# Substitutions in a minibinder against a Brevibacillus laterosporus kinase

The target is a serine/threonine protein kinase from Brevibacillus laterosporus.

Target sequence: MNLYNDMTEQELKHLLDNKMGKLLGEGNHGKVFELGDDYVIKYFIGRSYTEDYVALEALQESKFTPRLYAHVHDTYVVMEKVRGITLSDYLTINKTLPEGIETQVEELIREYAELGWQLPDLKEREHILWIEEDRAIKYIDFGVMDNFITVKERHPEFYKKTIDNQVKDSISVITKAKEFGIFV

Starting binder sequence: MPKRPMTDKDLERLIQLLEDMGTDNAKLLIEVIKDFSTNREVVRALKAYIPSLPGDPELADKLREFFKPF

All structures and binding outcomes described here are computed predictions, not measurements.

## The surface around target F148, H155 and F158

The first design carries Y49L, replacing a tyrosine in binder helix 3 that rests against target F158 and K161. The substitution leaves the predicted hold on the target looser than that of the starting binder. The variant has no reliably modelled position, which suggests that leucine cannot stand in for the broad aromatic ring.

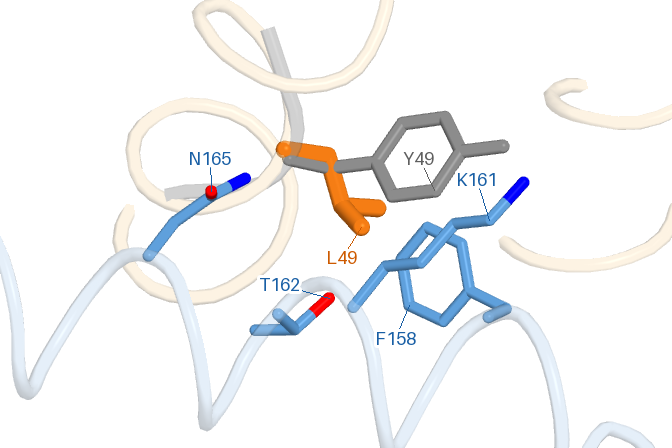
Y49L is overlaid on the earlier pose near target F158 and K161, with the old side chain gray, the new one orange and target residues blue. The close-ups each come from a single predicted structure, whose polar contacts are dashed; the text counts only contacts that most of the models share.

V32S alters a helix 2 valine that lies against target H155 and F158. The resulting complex is predicted to be far less tight than the starting one. No dependable pose emerges, possibly because a small, polar serine leaves the two target rings poorly covered.

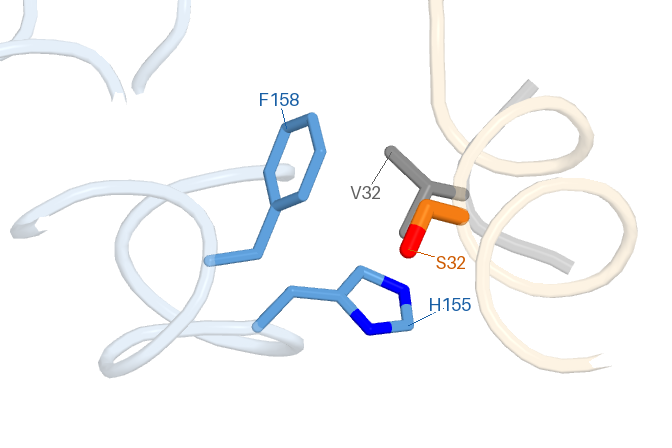
V32S is shown with target H155 and F158.

The next design evaluates F36I, at a binder loop residue that contacts target F148 and V151. This binder is predicted to bind far more strongly than the starting one and becomes the best design so far. I36 keeps the same partners, and binder E41 gains a hydrogen bond to the backbone of target N147. The smaller, branched side chain may let this region settle more closely.

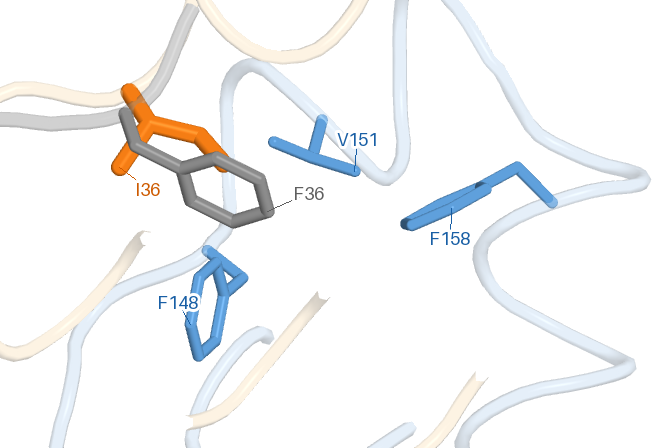
F36I is shown with target F148, V151 and F158.

On the F36I background, E31P replaces a helix 2 glutamate that only grazes target H155. The modelled hold is looser than that of the best design so far. P31 makes the same marginal contact, so the contacts do not explain the loss. Proline lacks a backbone amide hydrogen and may destabilize the helix.

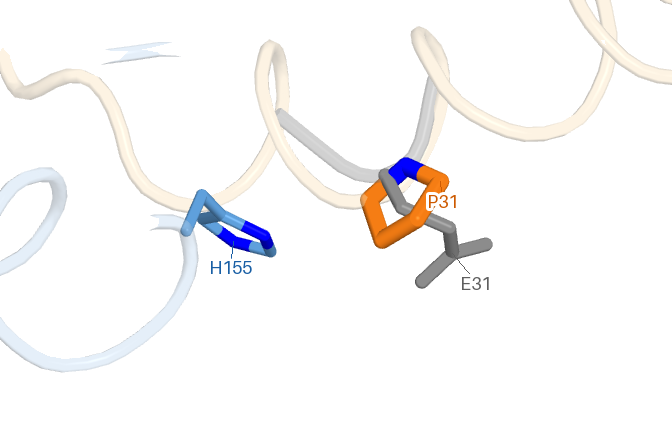
E31P is shown beside target H155.

V32Y returns to the binder valine that meets target H155 and F158. This complex is predicted to be much weaker than that of the best design so far, and the binder cannot be placed with confidence. Taken with V32S, the result suggests a need for a compact, nonpolar side chain.

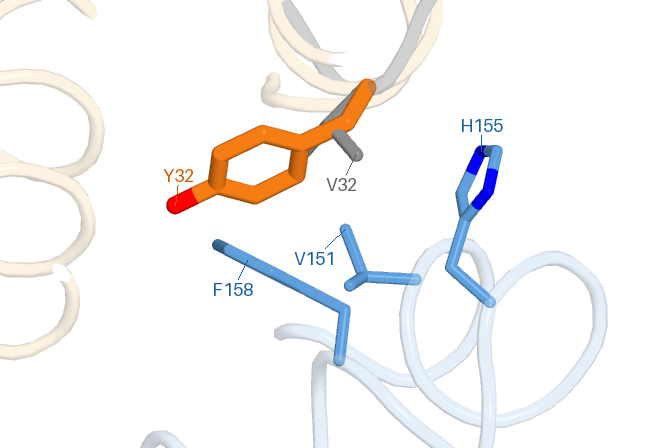
V32Y is shown with target V151, H155 and F158.

## Binder helix 3 and the region around target D146

E41D shortens a helix 3 glutamate that contacts target F148, hydrogen bonds to the N147 backbone and lies against the similarly charged D146. This binder is expected to bind about as strongly as the best design so far, and E41 is retained. D41 keeps the packing and the nearby like charge but lacks the hydrogen bond, so that bond alone probably does not explain the gain from F36I.

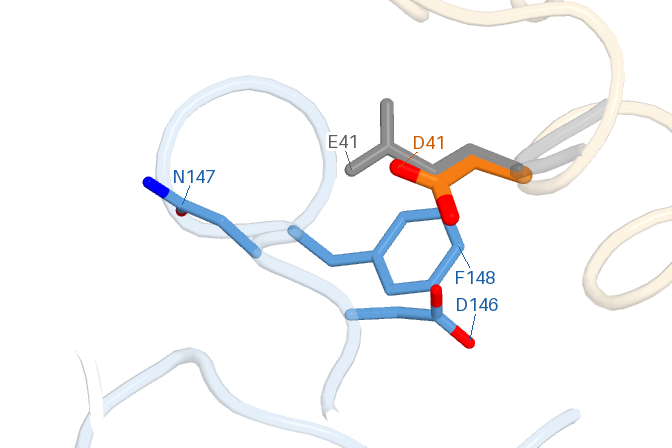
E41D is shown with target D146, N147 and F148.

R40M removes a helix 3 arginine that forms a salt bridge with target D146 and a hydrogen bond to the backbone of target M145. It leaves the predicted hold tighter than that of the best design so far and is carried forward with F36I. M40 makes no persistent target contact, and binder R44 loses its hydrogen bond to the backbone of target V144. The contacts do not account for the gain, although removing a positive charge one turn from R44 might ease repulsion within the helix.

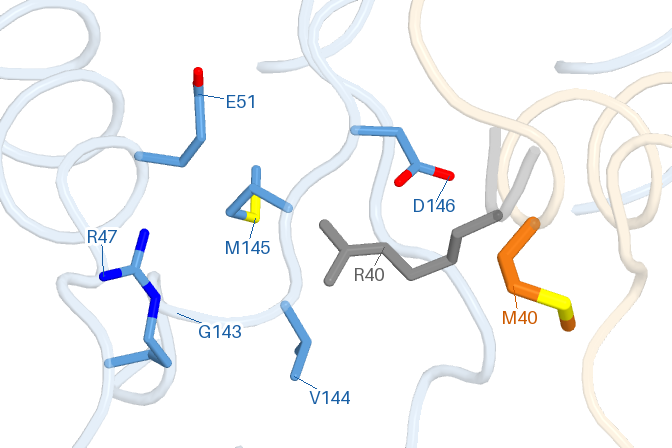
R40M is shown with target residues including V144, M145 and D146.

L46Q changes a helix 3 leucine that only brushes target F158. The computed complex is far less tight than that of the best design so far. Q46 has no stable target partner, and the interface shifts. Binder V32 gains contact with target V151, and binder P51 a backbone hydrogen bond to target N165, while binder D35, I36 and A45 lose packing against target H155, V151 and F158, respectively. The leucine may support the fold that positions these residues.

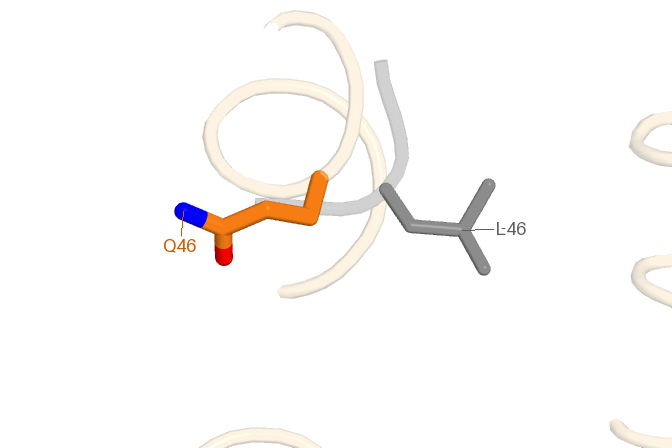
L46Q is shown with the earlier binder overlaid on the new pose and no target residue near enough to draw.

L46W places tryptophan at the same site, where leucine makes its glancing contact with target F158. This binder is predicted to bind far more weakly than the best design so far, and its placement is uncertain. Since both a polar and a bulkier residue fare poorly, the binder's core probably depends on leucine's size as well as its hydrophobicity.

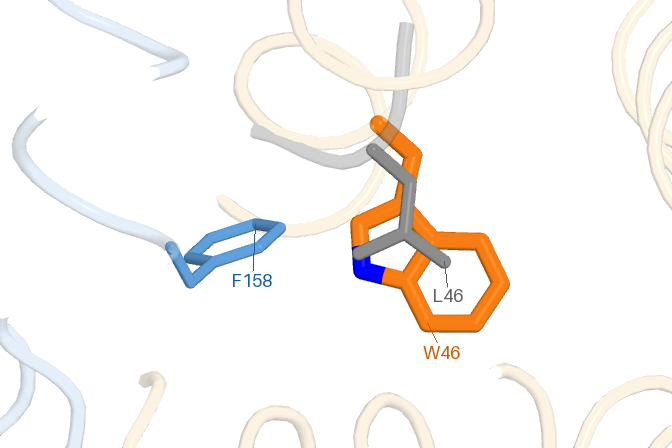
L46W is shown beside target F158.

A48R lengthens a helix 3 alanine that touches target T162 and hydrogen bonds through its backbone to target N165. The modelled hold is tighter than that of the best design so far, and the substitution is kept, giving F36I/R40M/A48R. R48 preserves those contacts and adds salt bridges to target D121 and D146, hydrogen bonds to target Q118 and the L119 backbone, and packing against target Q166. Its length and positive charge appear to suit an acidic, polar patch beyond alanine's reach.

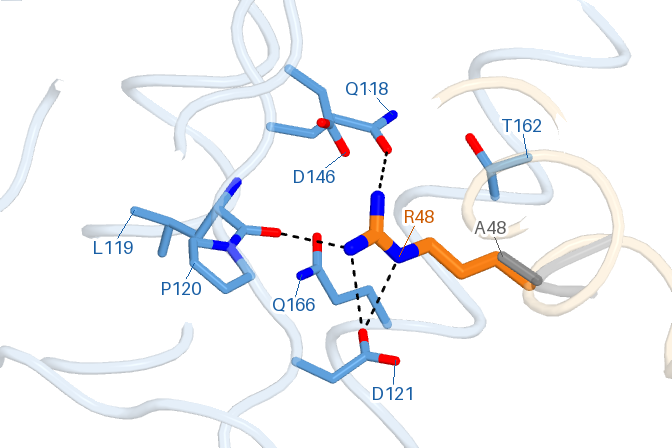
A48R is shown with target Q118, L119, D121, D146, T162 and Q166.

## The polar edges at target N165 and R154

S52P replaces a binder loop serine that lies against target K161 and hydrogen bonds to target N165. The complex is predicted to be much less tight than that of the best design so far. P52 touches N165 but keeps neither original interaction, and binder Y49 loses contact with target T162. Loss of the hydroxyl and a more constrained backbone may both contribute.

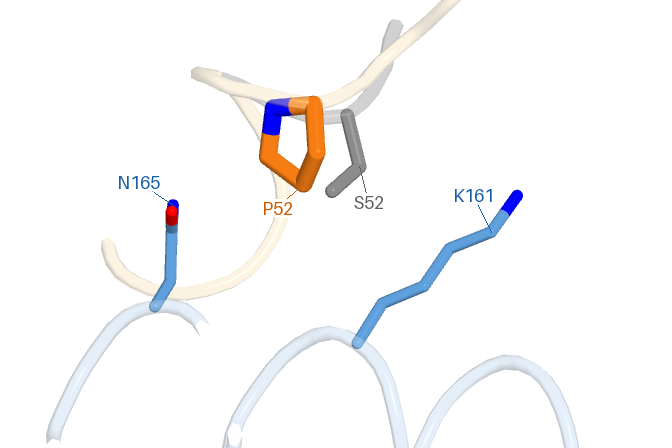
S52P is shown with target K161 and N165.

D35K reverses the charge of a helix 2 aspartate that forms a salt bridge with target R154, contacts target T150 and H155, and hydrogen bonds to the latter. Predicted binding is far weaker than for the best design so far. The variant yields no trustworthy pose, plausibly because attraction to R154 becomes repulsion.

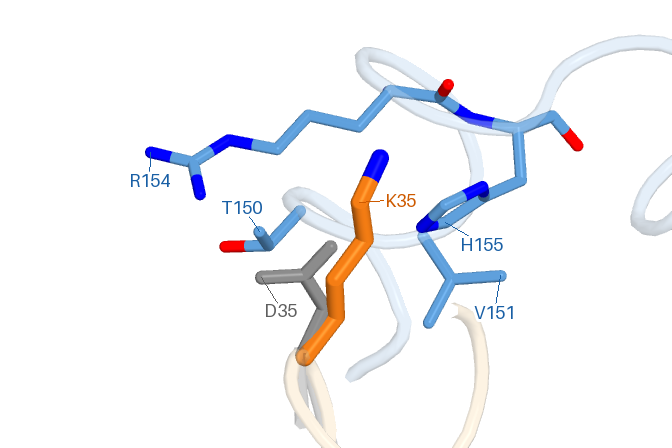
D35K is overlaid on the earlier pose near target T150, R154 and H155.

## The target segment from D146 to F158

E41H exchanges the binder glutamate that sits against target D146 and F148 and bonds to the N147 backbone. It leaves the computed hold looser than that of the best design so far. H41 keeps the packing, removes the like-charge pairing and hydrogen bonds to D146 instead of N147. These contacts do not readily explain the decline, since E41D loses the N147 bond at no evident cost.

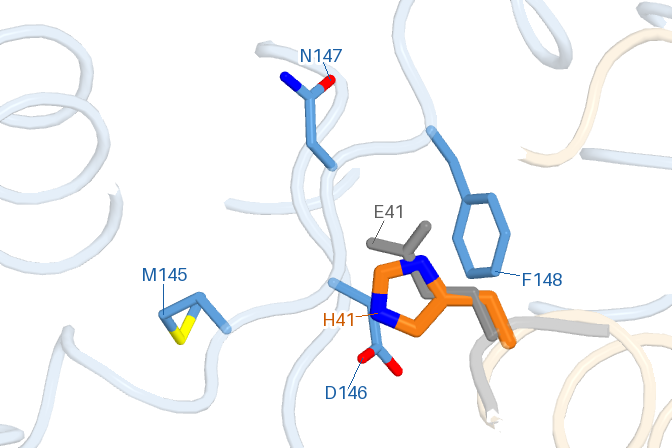
E41H is shown with target D146, N147 and F148.

A45W enlarges a helix 3 alanine that faces target F148 and F158. The modelled complex is far less tight than that of the best design so far. W45 additionally reaches target Q118, V151, Y159 and T162, and binder R44 gains contact with target P120. However, binder I36 and R44 lose packing against target V151 and D146, respectively, and binder E41 loses its bond to target N147. The large ring probably acts as a wedge, displacing its neighbors.

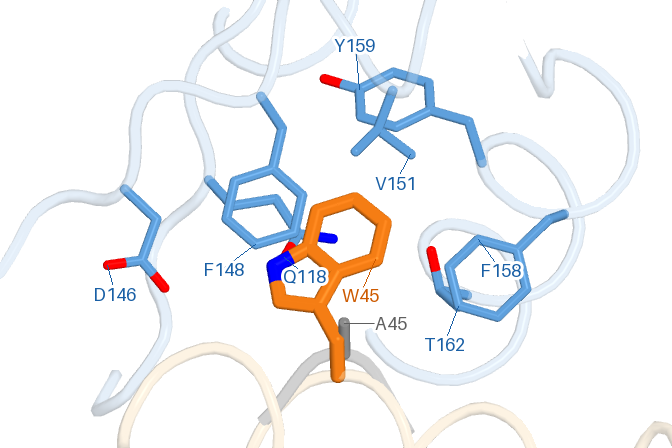
A45W is shown with target Q118, F148, V151, F158, Y159 and T162.

Another design evaluates R44K, at a helix 3 arginine that lies along target D146 and forms a salt bridge with it. This binder is predicted to bind more weakly than the best design so far. K44 keeps both interactions, but binder R48 loses its bridge to D146 and binder E41 its bond to target N147. Arginine's broad guanidinium group may organize this network better than lysine's amine.

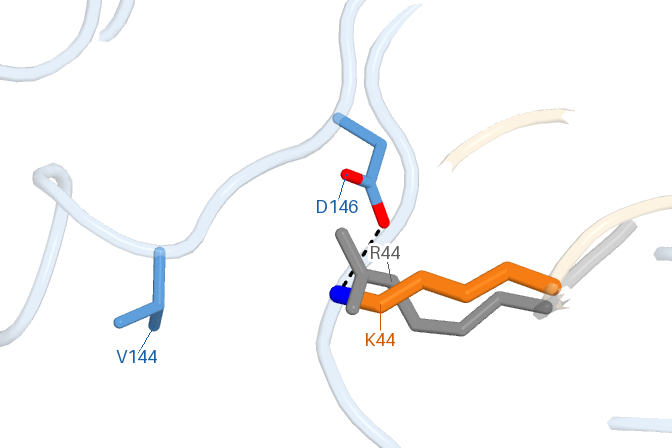
R44K is shown with target V144 and D146.

D35E extends the binder aspartate that engages target T150, R154 and H155. The predicted hold stays about level with that of the best design so far, and D35 is retained. E35 keeps the T150 contact and the salt bridge, trading its interactions with H155 for packing against R154. Alongside D35K, this suggests that charge matters more here than length.

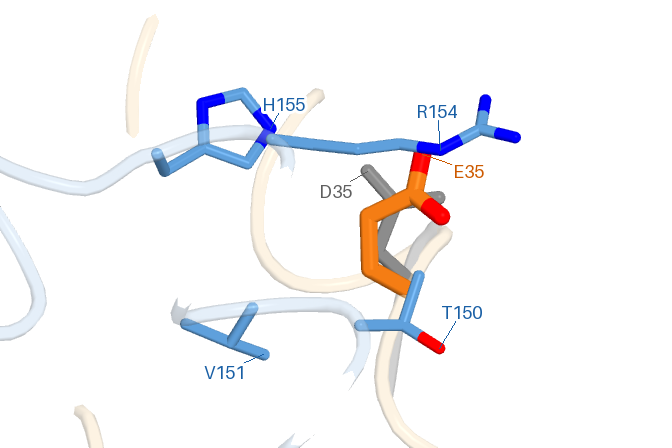
D35E is shown with target T150, R154 and H155.

## The interface as a whole

The best design overall is F36I/R40M/A48R, which has a confidently modelled interface and is predicted to bind far more strongly than the starting binder.

Final binder sequence: MPKRPMTDKDLERLIQLLEDMGTDNAKLLIEVIKDISTNMEVVRALKRYIPSLPGDPELADKLREFFKPF

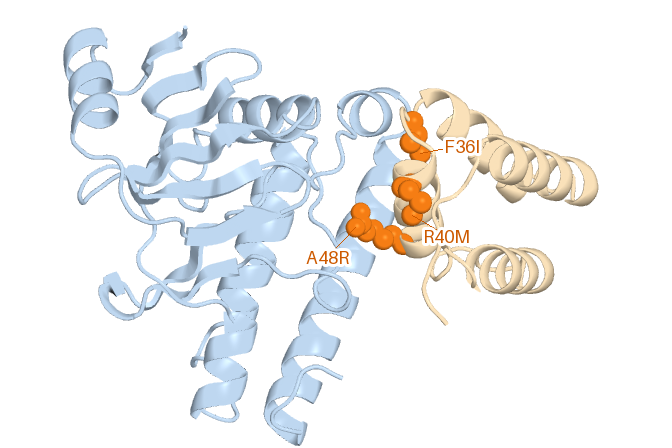
The final complex is shown with the target pale blue, the binder pale orange and the side chains of F36I/R40M/A48R as orange spheres.

The predictions favor a closely fitted, largely nonpolar surface against target F148, V151 and F158. On the binder, this means a compact valine at 32, isoleucine rather than phenylalanine at 36, a small residue at 45 and an aromatic ring at 49, with L46 probably supporting them from within the fold.

Around that surface, they favor arginines at binder positions 44 and 48 facing target D146, with R48 also reaching D121, an acid at 35 opposite target R154, and serine at 52 beside target N165. Either acid serves at binder position 41, and position 40 needs no steady target contact. They disfavor proline at 31 or 52, positive charge at 35, bulky rings at 32, 45 or 46, and polar replacements at 32 or 46. Added contacts appear to help when they leave the neighboring interactions intact.